Our target is a small bacterial protein containing a DUF2283 domain. The site we are looking at is mostly β-strand, with hydrophobic side chains set among serines, threonines and a good many acidic residues.

Here is the target: MDIRYFQDTDTLLLVFNQNEVVSTDDLNENMLVDLDENGNPVSLTIEHATSVTNVNGLSFHQINGDTVRELVAI

And here is our starting design, a 74-residue minibinder: SRAIRVREEPSGRVIIPVFVDDLTPQDFEKVADIVRSLKKAGTPYVVRLIPARHSGGVMKKRSQLRKIVRSIEQ

A model of the two together, with the target as the first chain:
């Protein structure tokens, strides 16, 4: 998964895979999902990203029942 | 235009693939004209921004075009 922040437009992009994009759907006025031919997500675009999240940090946790594994924290 | 395609599905729905990488300033108004005409006619349609390359310039063009289309649909 590749995460990109475009500071000039306050846009956050999540890229899930490299599949060909065949359609783009509006989730709301600030969110677009790009879909492949099977309807699976390829990428998610979030505009006005700083209004809804902190773009200067990231954490990634794996949860298995009561067990938490932190893989990334920045 | 190299960026804009128009095709009709058997149902009568119009598909408008837009190749954002090739989009020229003149193409923004062409897309707007097509959408206004289809909306006035009551023809079901979909604007698809395909393929969307994930550079700052391409993301900006996609955002601008999406805003234009949404403004017409409101």
């Amino acid at each position: 998964m590749d995460i990109r922040y475009f500071q000039d437009t306050d846009t956050l992009l999540l890229v899930f895979n490299q599949n060909e994009v065949v359609s783009t759907d509006d989730l709301n006025e600030n969110m677009l999902v790009d879909l492949d031919e099977n309807g699976n997500p390829v990428s998610l675009t979030i505009e006005h990203a700083t209004s809804v999240t902190n773009v200067n940090g990231l954490s990634f946790h794996q949860i298995n029942g009561d067990t938490v594994r932190e893989l990334v924290a920045i | 235009s190299r960026a804009i395609r128009v095709r009709e599905e058997p149902s009568g729905r119009v598909i408008i693939p837009v190749f954002v990488d090739d989009l020229t300033p003149q193409d923004f108004e062409k897309v707007a004209d097509i959408v206004r005409s289809l909306k006035k006619a009551g023809t079901p349609y979909v604007v698809r921004l395909i393929p969307a390359r994930h550079s700052g310039g391409v993301m900006k063009k996609r955002s601008q075009l999406r805003k234009i289309v949404r403004s017409i649909e409101q």

Every structure and outcome you will meet is computed, and none comes from a measurement. We compare each mutant with the template, meaning the best design so far. Our first template, the starting design, cannot be placed on the target with confidence.

## Mutant 1: Leu49→Ile

We begin in the binder's third strand with Leu49→Ile, and computed binding goes down. The side chain stays hydrophobic but branches closer to the backbone. Neither version has a reliable placement, so we have no contacts to explain the drop.

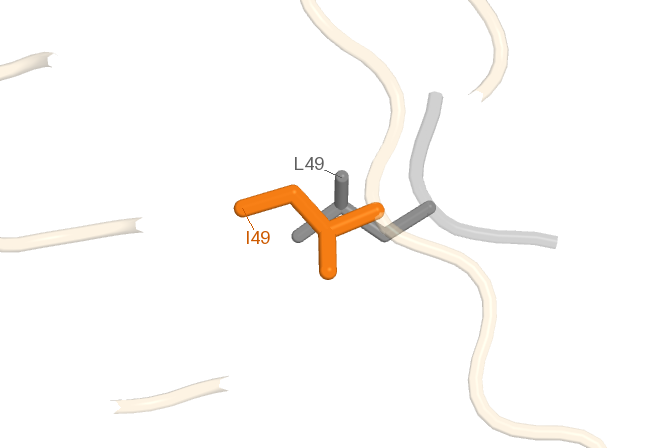
The binder's Leu49→Ile, with no target residue near enough to draw; close-ups show the old side chain in gray, the new in orange and target residues in blue. Only one of the repeated predictions is pictured each time, with dashes for its possible hydrogen bonds; the text follows the consensus of the predictions, so the two can differ.

## Mutant 2: Arg62→Thr

Arg62→Thr, in the binder's second helix, is predicted to be deleterious. Giving up a long, positive side chain could be costly against an acidic site, though that is an inference from chemistry alone.

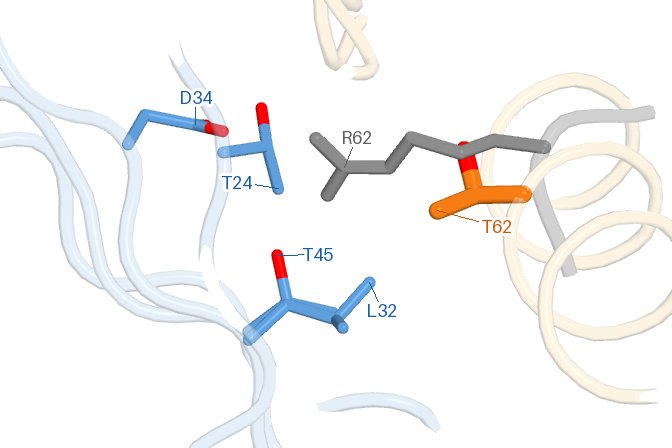
The binder's Arg62→Thr, with target Thr24, Leu32, Asp34 and Thr45.

## Mutant 3: Arg62→Phe

At the same position, Arg62→Phe lowers predicted affinity. The complex remains uncertain, but with both a small polar residue and a large aromatic one losing to arginine, bulk alone seems insufficient.

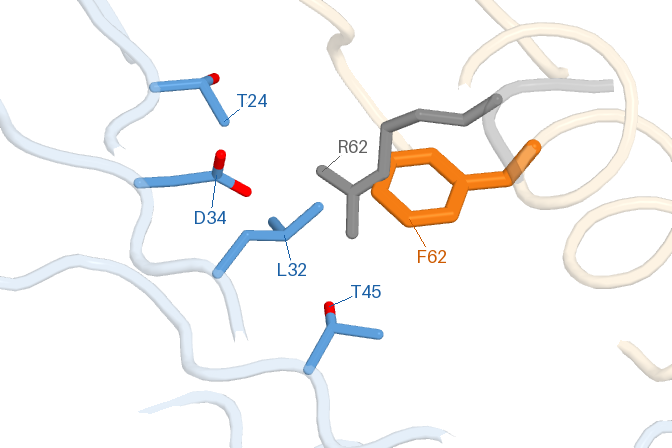
The binder's Arg62→Phe, beside target Thr24, Leu32, Asp34 and Thr45.

## Mutant 4: Arg5→Glu, Arg62→Phe

Now pair Arg62→Phe with Arg5→Glu in the binder's first strand, and predicted binding is weaker than the template's. The binder loses still more positive charge, which may matter, but we have no dependable structure to check.

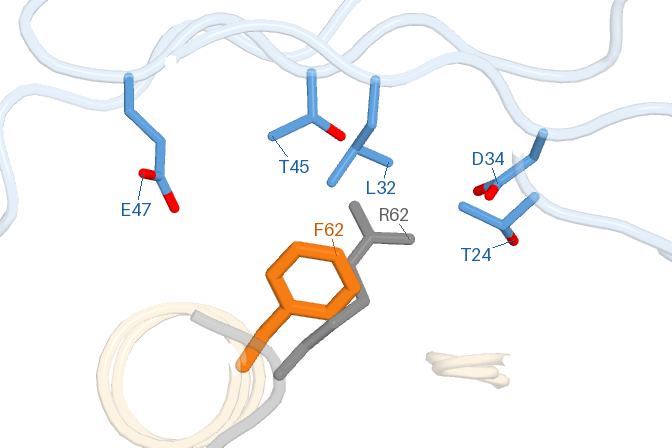
The binder's Arg62→Phe, with target Thr24, Leu32, Asp34, Thr45 and Glu47.

## Mutant 5: Gln26→Glu, His54→Tyr, Arg62→Ala

Gln26→Glu in the binder's first helix, His54→Tyr in a loop and Arg62→Ala in the second helix are together predicted to be damaging. Losing Arg62 is a familiar suspect, but without trustworthy contacts or separate tests, we cannot assign blame.

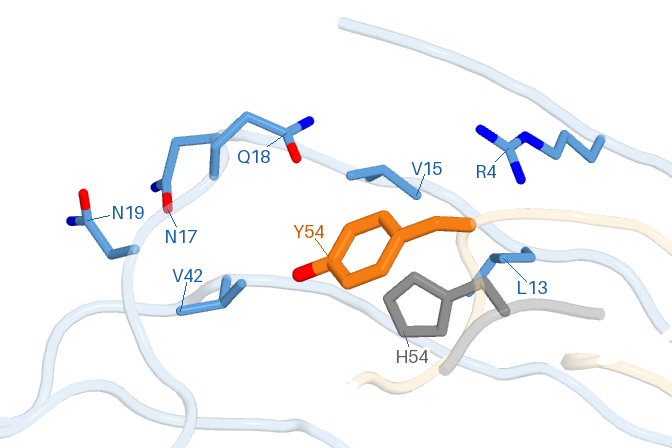
The binder's His54→Tyr, with target residues including Arg4, Leu13, Val15 and Val42.

## Mutant 6: Arg48→Met, Lys67→Phe, Arg70→Leu

With Arg48→Met in the binder's third strand, plus Lys67→Phe and Arg70→Leu in its second helix, computed binding falls. Three positive side chains become hydrophobic, and the extra greasy surface brings no well-defined complex.

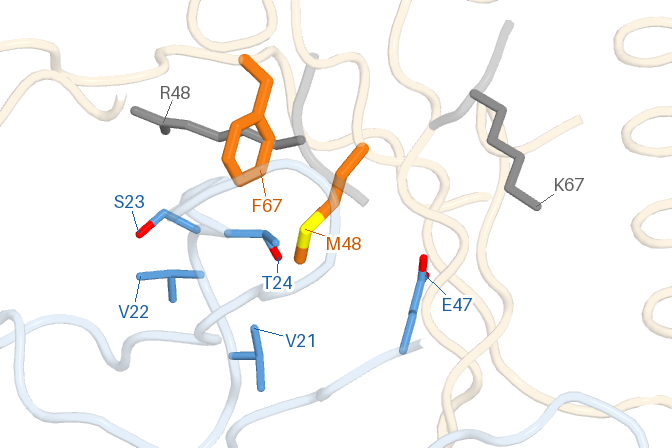
The binder's Arg48→Met and Lys67→Phe, with target Val21, Val22, Ser23, Thr24 and Glu47.

## Mutant 7: Ile50→Lys

Predicted affinity is lower for Ile50→Lys, in the binder's third strand. Here the trade runs the other way, from hydrophobic to positive. The geometry is unresolved, but apparently an acidic target does not reward positive charge just anywhere.

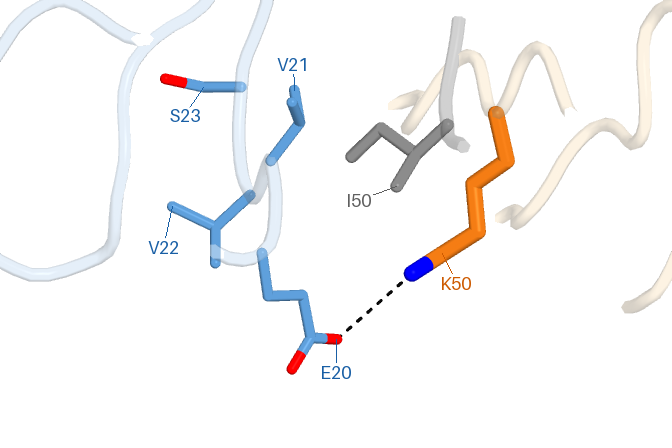
The binder's Ile50→Lys, near target Glu20, Val21, Val22 and Ser23.

## Mutant 8: His54→Trp, Ser63→Ile, Arg66→Leu

Combining His54→Trp in the binder's loop with Ser63→Ile and Arg66→Leu in its second helix weakens predicted binding. All three add hydrophobic surface at the expense of polar groups. With no credible placement, we cannot say which one matters.

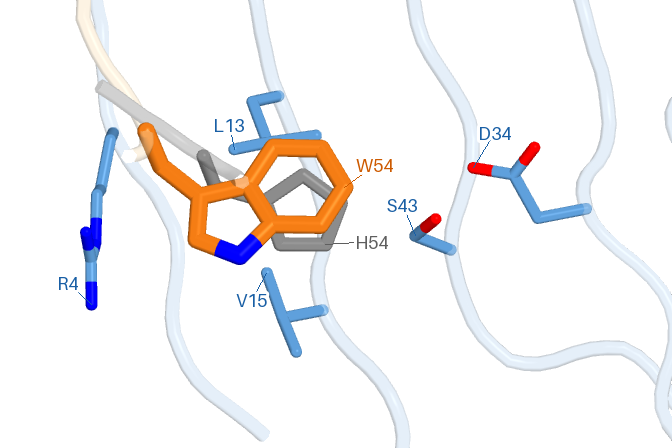
The binder's His54→Trp, with target Arg4, Leu13, Val15, Asp34 and Ser43.

## Mutant 9: Leu49→Pro

Back in the binder's third strand, Leu49→Pro is predicted to be deleterious. Proline lacks a backbone NH and fits poorly in most strands. That is a plausible cause, although the modelled complex is too uncertain to confirm it.

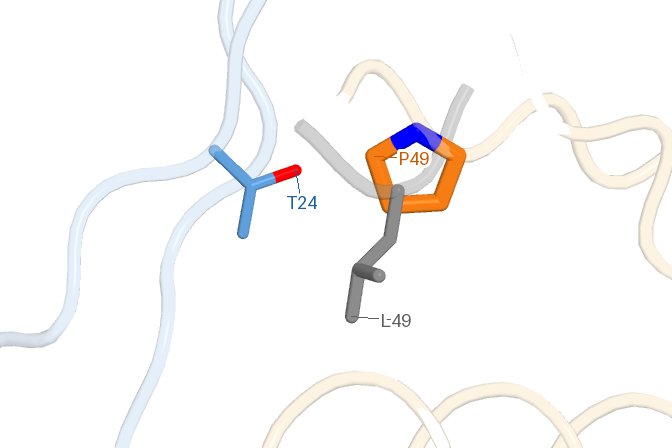
The binder's Leu49→Pro, beside target Thr24.

## Mutant 10: His54→Val, Arg66→Asn, Arg70→Gln

His54→Val in the binder's loop, with Arg66→Asn and Arg70→Gln in its second helix, sends computed binding down. The helix positions stay polar but lose their charge. That may contribute, though the loop changes too and we still have no contacts to read.

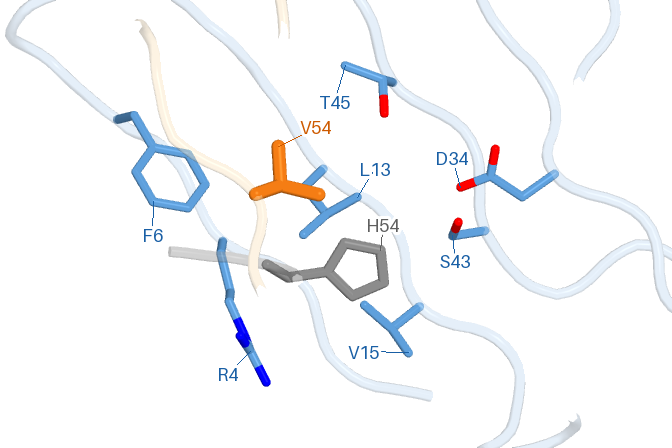
The binder's His54→Val, with target residues including Arg4, Leu13, Asp34 and Ser43.

## Mutant 11: Met59→Leu

Met59→Leu, in the binder's second helix, makes predicted binding far stronger. Where we had no reliable placement, we now have a defined complex, with binder Leu59 resting against target Phe6 and Leu13. Leucine suits that hydrophobic patch, but methionine is hydrophobic too, so these contacts do not explain the size of the gain. This mutant becomes the template.

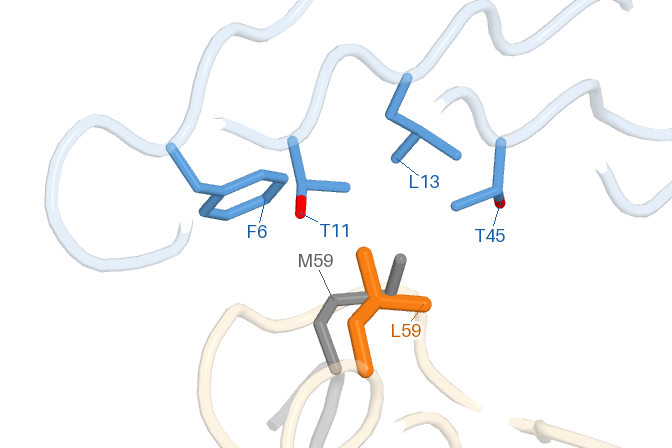
The binder's Met59→Leu, with target Phe6, Thr11, Leu13 and Thr45.

## Mutant 12: Arg62→Lys

On this template, Arg62→Lys gives much lower predicted affinity. From the second helix, binder Arg62 lies against target Leu32, forms a salt bridge with Asp34 and hydrogen-bonds to Thr45. With lysine, confidence in the whole arrangement disappears. Since the charge is unchanged, we can infer that arginine's reach and its flat guanidinium group, with several hydrogen-bond donors, are what count. That also fits the threonine, phenylalanine and alanine mutants.

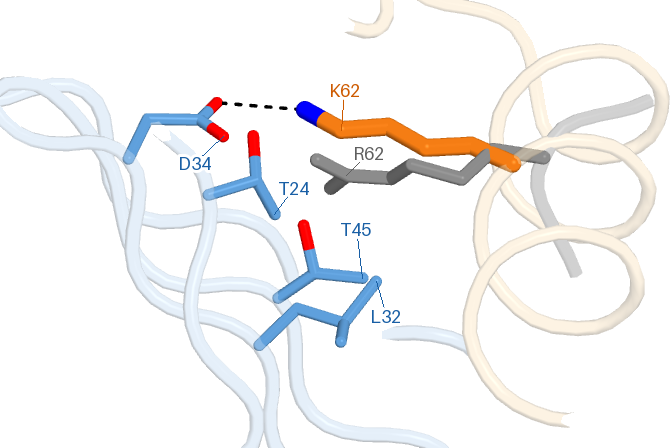
The binder's Arg62→Lys, among target Thr24, Leu32, Asp34 and Thr45.

## Mutant 13: Leu59→Val, Arg70→Phe

Leu59→Val and Arg70→Phe, both in the binder's second helix, are predicted to be severely damaging as a pair. In the template, Leu59 meets target Phe6 and Leu13, while Arg70 forms a salt bridge with target Asp26 and leans on Glu29. The mutant has no settled position. Valine may be too short for the patch, and phenylalanine cannot form a salt bridge, so either could be responsible.

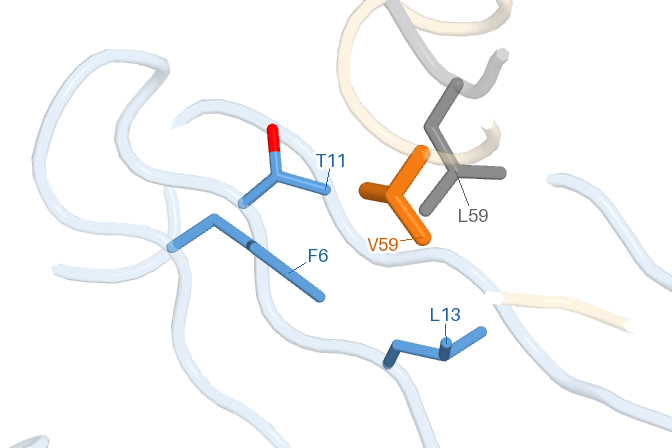
The binder's Leu59→Val, with target Phe6, Thr11 and Leu13.

## Mutant 14: Ile50→Leu, Ser55→Ile, Ser63→Tyr

Take Ile50→Leu in the binder's third strand, Ser55→Ile in its loop and Ser63→Tyr in its second helix, and computed binding drops sharply. The template's Ile50 sits against target Val21 and Val22, its Ser55 grazes target Phe6, and its Ser63 hydrogen-bonds to target Glu47. The mutant no longer docks convincingly. Larger residues might crowd the serine positions, or leucine might fit the valines less well, but we cannot separate these effects.

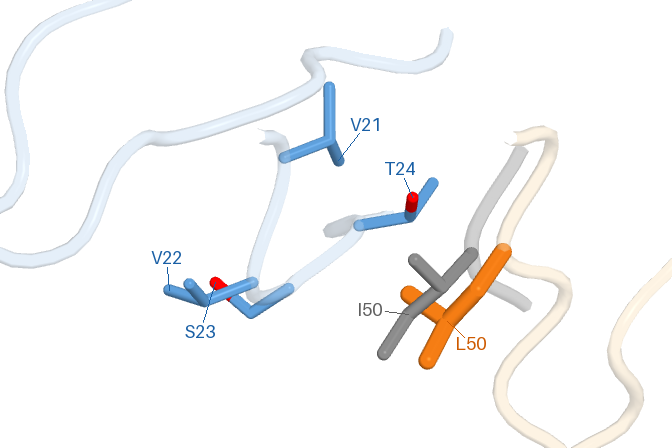
The binder's Ile50→Leu, alongside target Val21, Val22, Ser23 and Thr24.

## Mutant 15: Pro51→Ala

Pro51→Ala, just past the binder's third strand, leaves predicted binding far weaker. The proline ring nestles against target Val21 and Asp34, whereas the alanine version cannot be placed reliably. Proline also restricts the backbone, so the mutation may cost both packing and the shape of the loop.

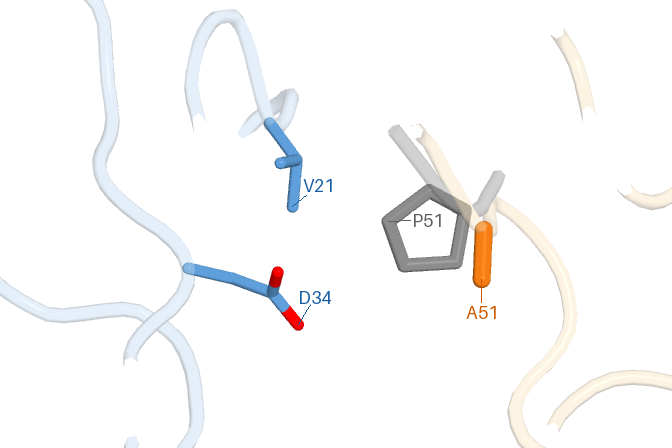
The binder's Pro51→Ala, with target Val21 and Asp34.

## Mutant 16: Leu49→Asn

Leu49→Asn is predicted to be strongly deleterious. In the template, binder Leu49 makes a backbone hydrogen bond to target Thr24, and with asparagine the complex becomes uncertain. Asparagine could make the same bond, so that contact does not explain the loss. Given the isoleucine and proline results, perhaps leucine's particular shape helps hold the third strand in position.

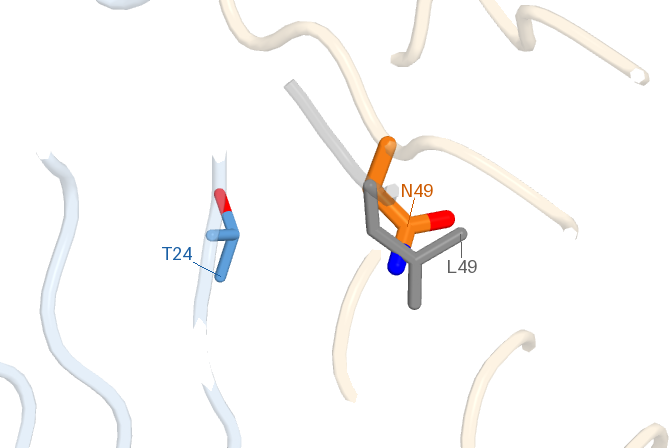
The binder's Leu49→Asn, next to target Thr24.

## Mutant 17: Val46→Lys, His54→Tyr

With Val46→Lys in the binder's third strand and His54→Tyr in its loop, computed binding goes up. Val46 has no consistent contact with the target, while the longer lysine reaches the backbone of target Thr24 with a hydrogen bond. Tyr54 keeps histidine's contacts with the target: a backbone hydrogen bond to Arg4, packing against Leu13 and Ser43, and hydrogen bonds to Asp34 and Ser43.

Elsewhere, binder Lys60 gains a salt bridge with target Asp8, and binder Leu59 loses touch with target Leu13. The added polar contacts may explain the gain, but neither mutation is tested alone. We carry both into the new template.

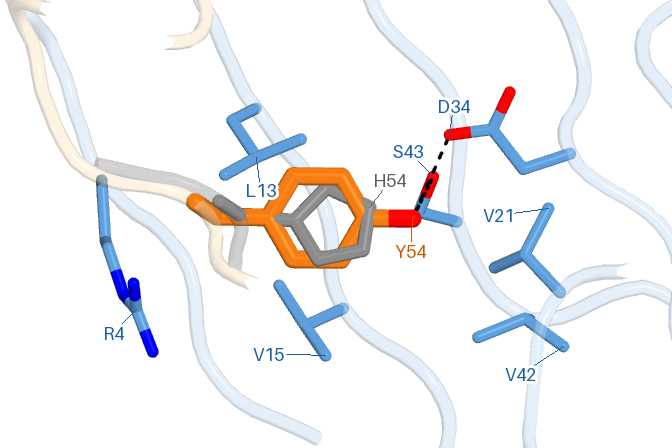
The binder's His54→Tyr, with target residues including Arg4, Leu13, Val15, Asp34 and Ser43.

## Mutant 18: Arg48→Asn, Ser55→Thr, Leu59→Met

Arg48→Asn in the binder's third strand, Ser55→Thr in its loop and Leu59→Met in its second helix are jointly predicted to be advantageous. Asn48 lies against target Ser23 as arginine does, but trades a hydrogen bond to that residue for one to the backbone of target Thr24. Thr55, like serine, only brushes target Phe6. Met59 touches target Phe6, Leu13 and Thr45, where the template's leucine reaches only Phe6.

Binder Tyr54 also picks up target Val15, and binder Arg66 adds a hydrogen bond to the backbone of target Met31. Notice that methionine is the residue we started with at position 59. Its value may depend on its neighbours, or the other mutations may offset a cost. All three are carried forward.

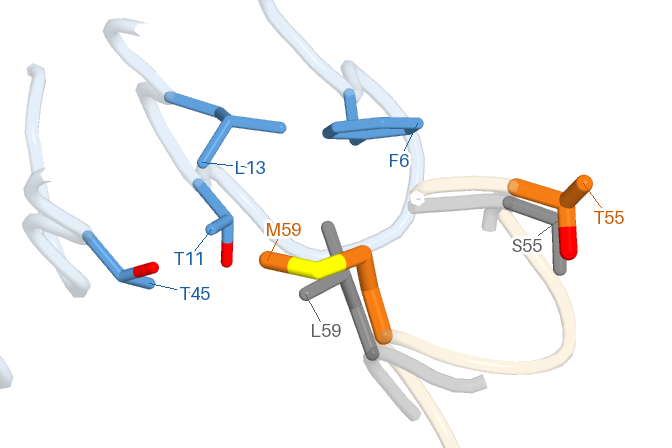
The binder's Leu59→Met and Ser55→Thr, with target Phe6, Thr11, Leu13 and Thr45.

## What this target wants

Mutant 18 is our best design overall, with a confidently modelled interface and far higher predicted affinity than the start. It differs from the start by Val46→Lys, Arg48→Asn, His54→Tyr and Ser55→Thr.

Here is its sequence: SRAIRVREEPSGRVIIPVFVDDLTPQDFEKVADIVRSLKKAGTPYKVNLIPARYTGGVMKKRSQLRKIVRSIEQ

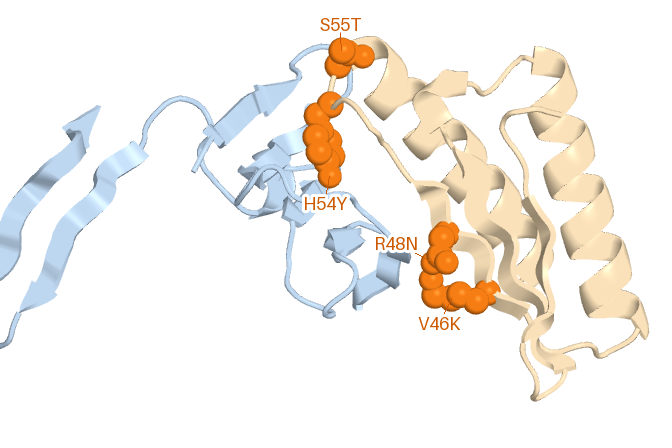
The whole final complex, with the target in pale blue, the binder in pale orange and side chains that differ from the start as orange spheres.

So what do the predictions favor? First, a binder strand that hydrogen-bonds to target Thr24, through polar Lys46 and Asn48 and the backbone of Leu49, with Lys46 also pairing with target Asp25. Beside these, nonpolar Ile50 and Pro51 on the binder cover the area around target Val21.

Second, they favor an aromatic residue that can hydrogen-bond at binder position 54, here tyrosine, spanning target Leu13, Val15, Asp34 and Ser43. At binder position 59, they favor leucine or methionine, depending on context, against target Phe6.

Third, they favor a polar, arginine-rich helix face. Binder Arg62 pairs with target Asp34, binder Arg66 and Arg70 pair with target Asp26, and binder Ser63 hydrogen-bonds to target Glu47. The evidence is clearest for Arg62, since the others change only in combinations.

The predictions argue against trading those polar residues for hydrophobic ones, putting lysine at binder position 50, or replacing Leu49 or Pro51. And be wary of swaps that look conservative: at binder position 62, even lysine is predicted to be a poor substitute for arginine.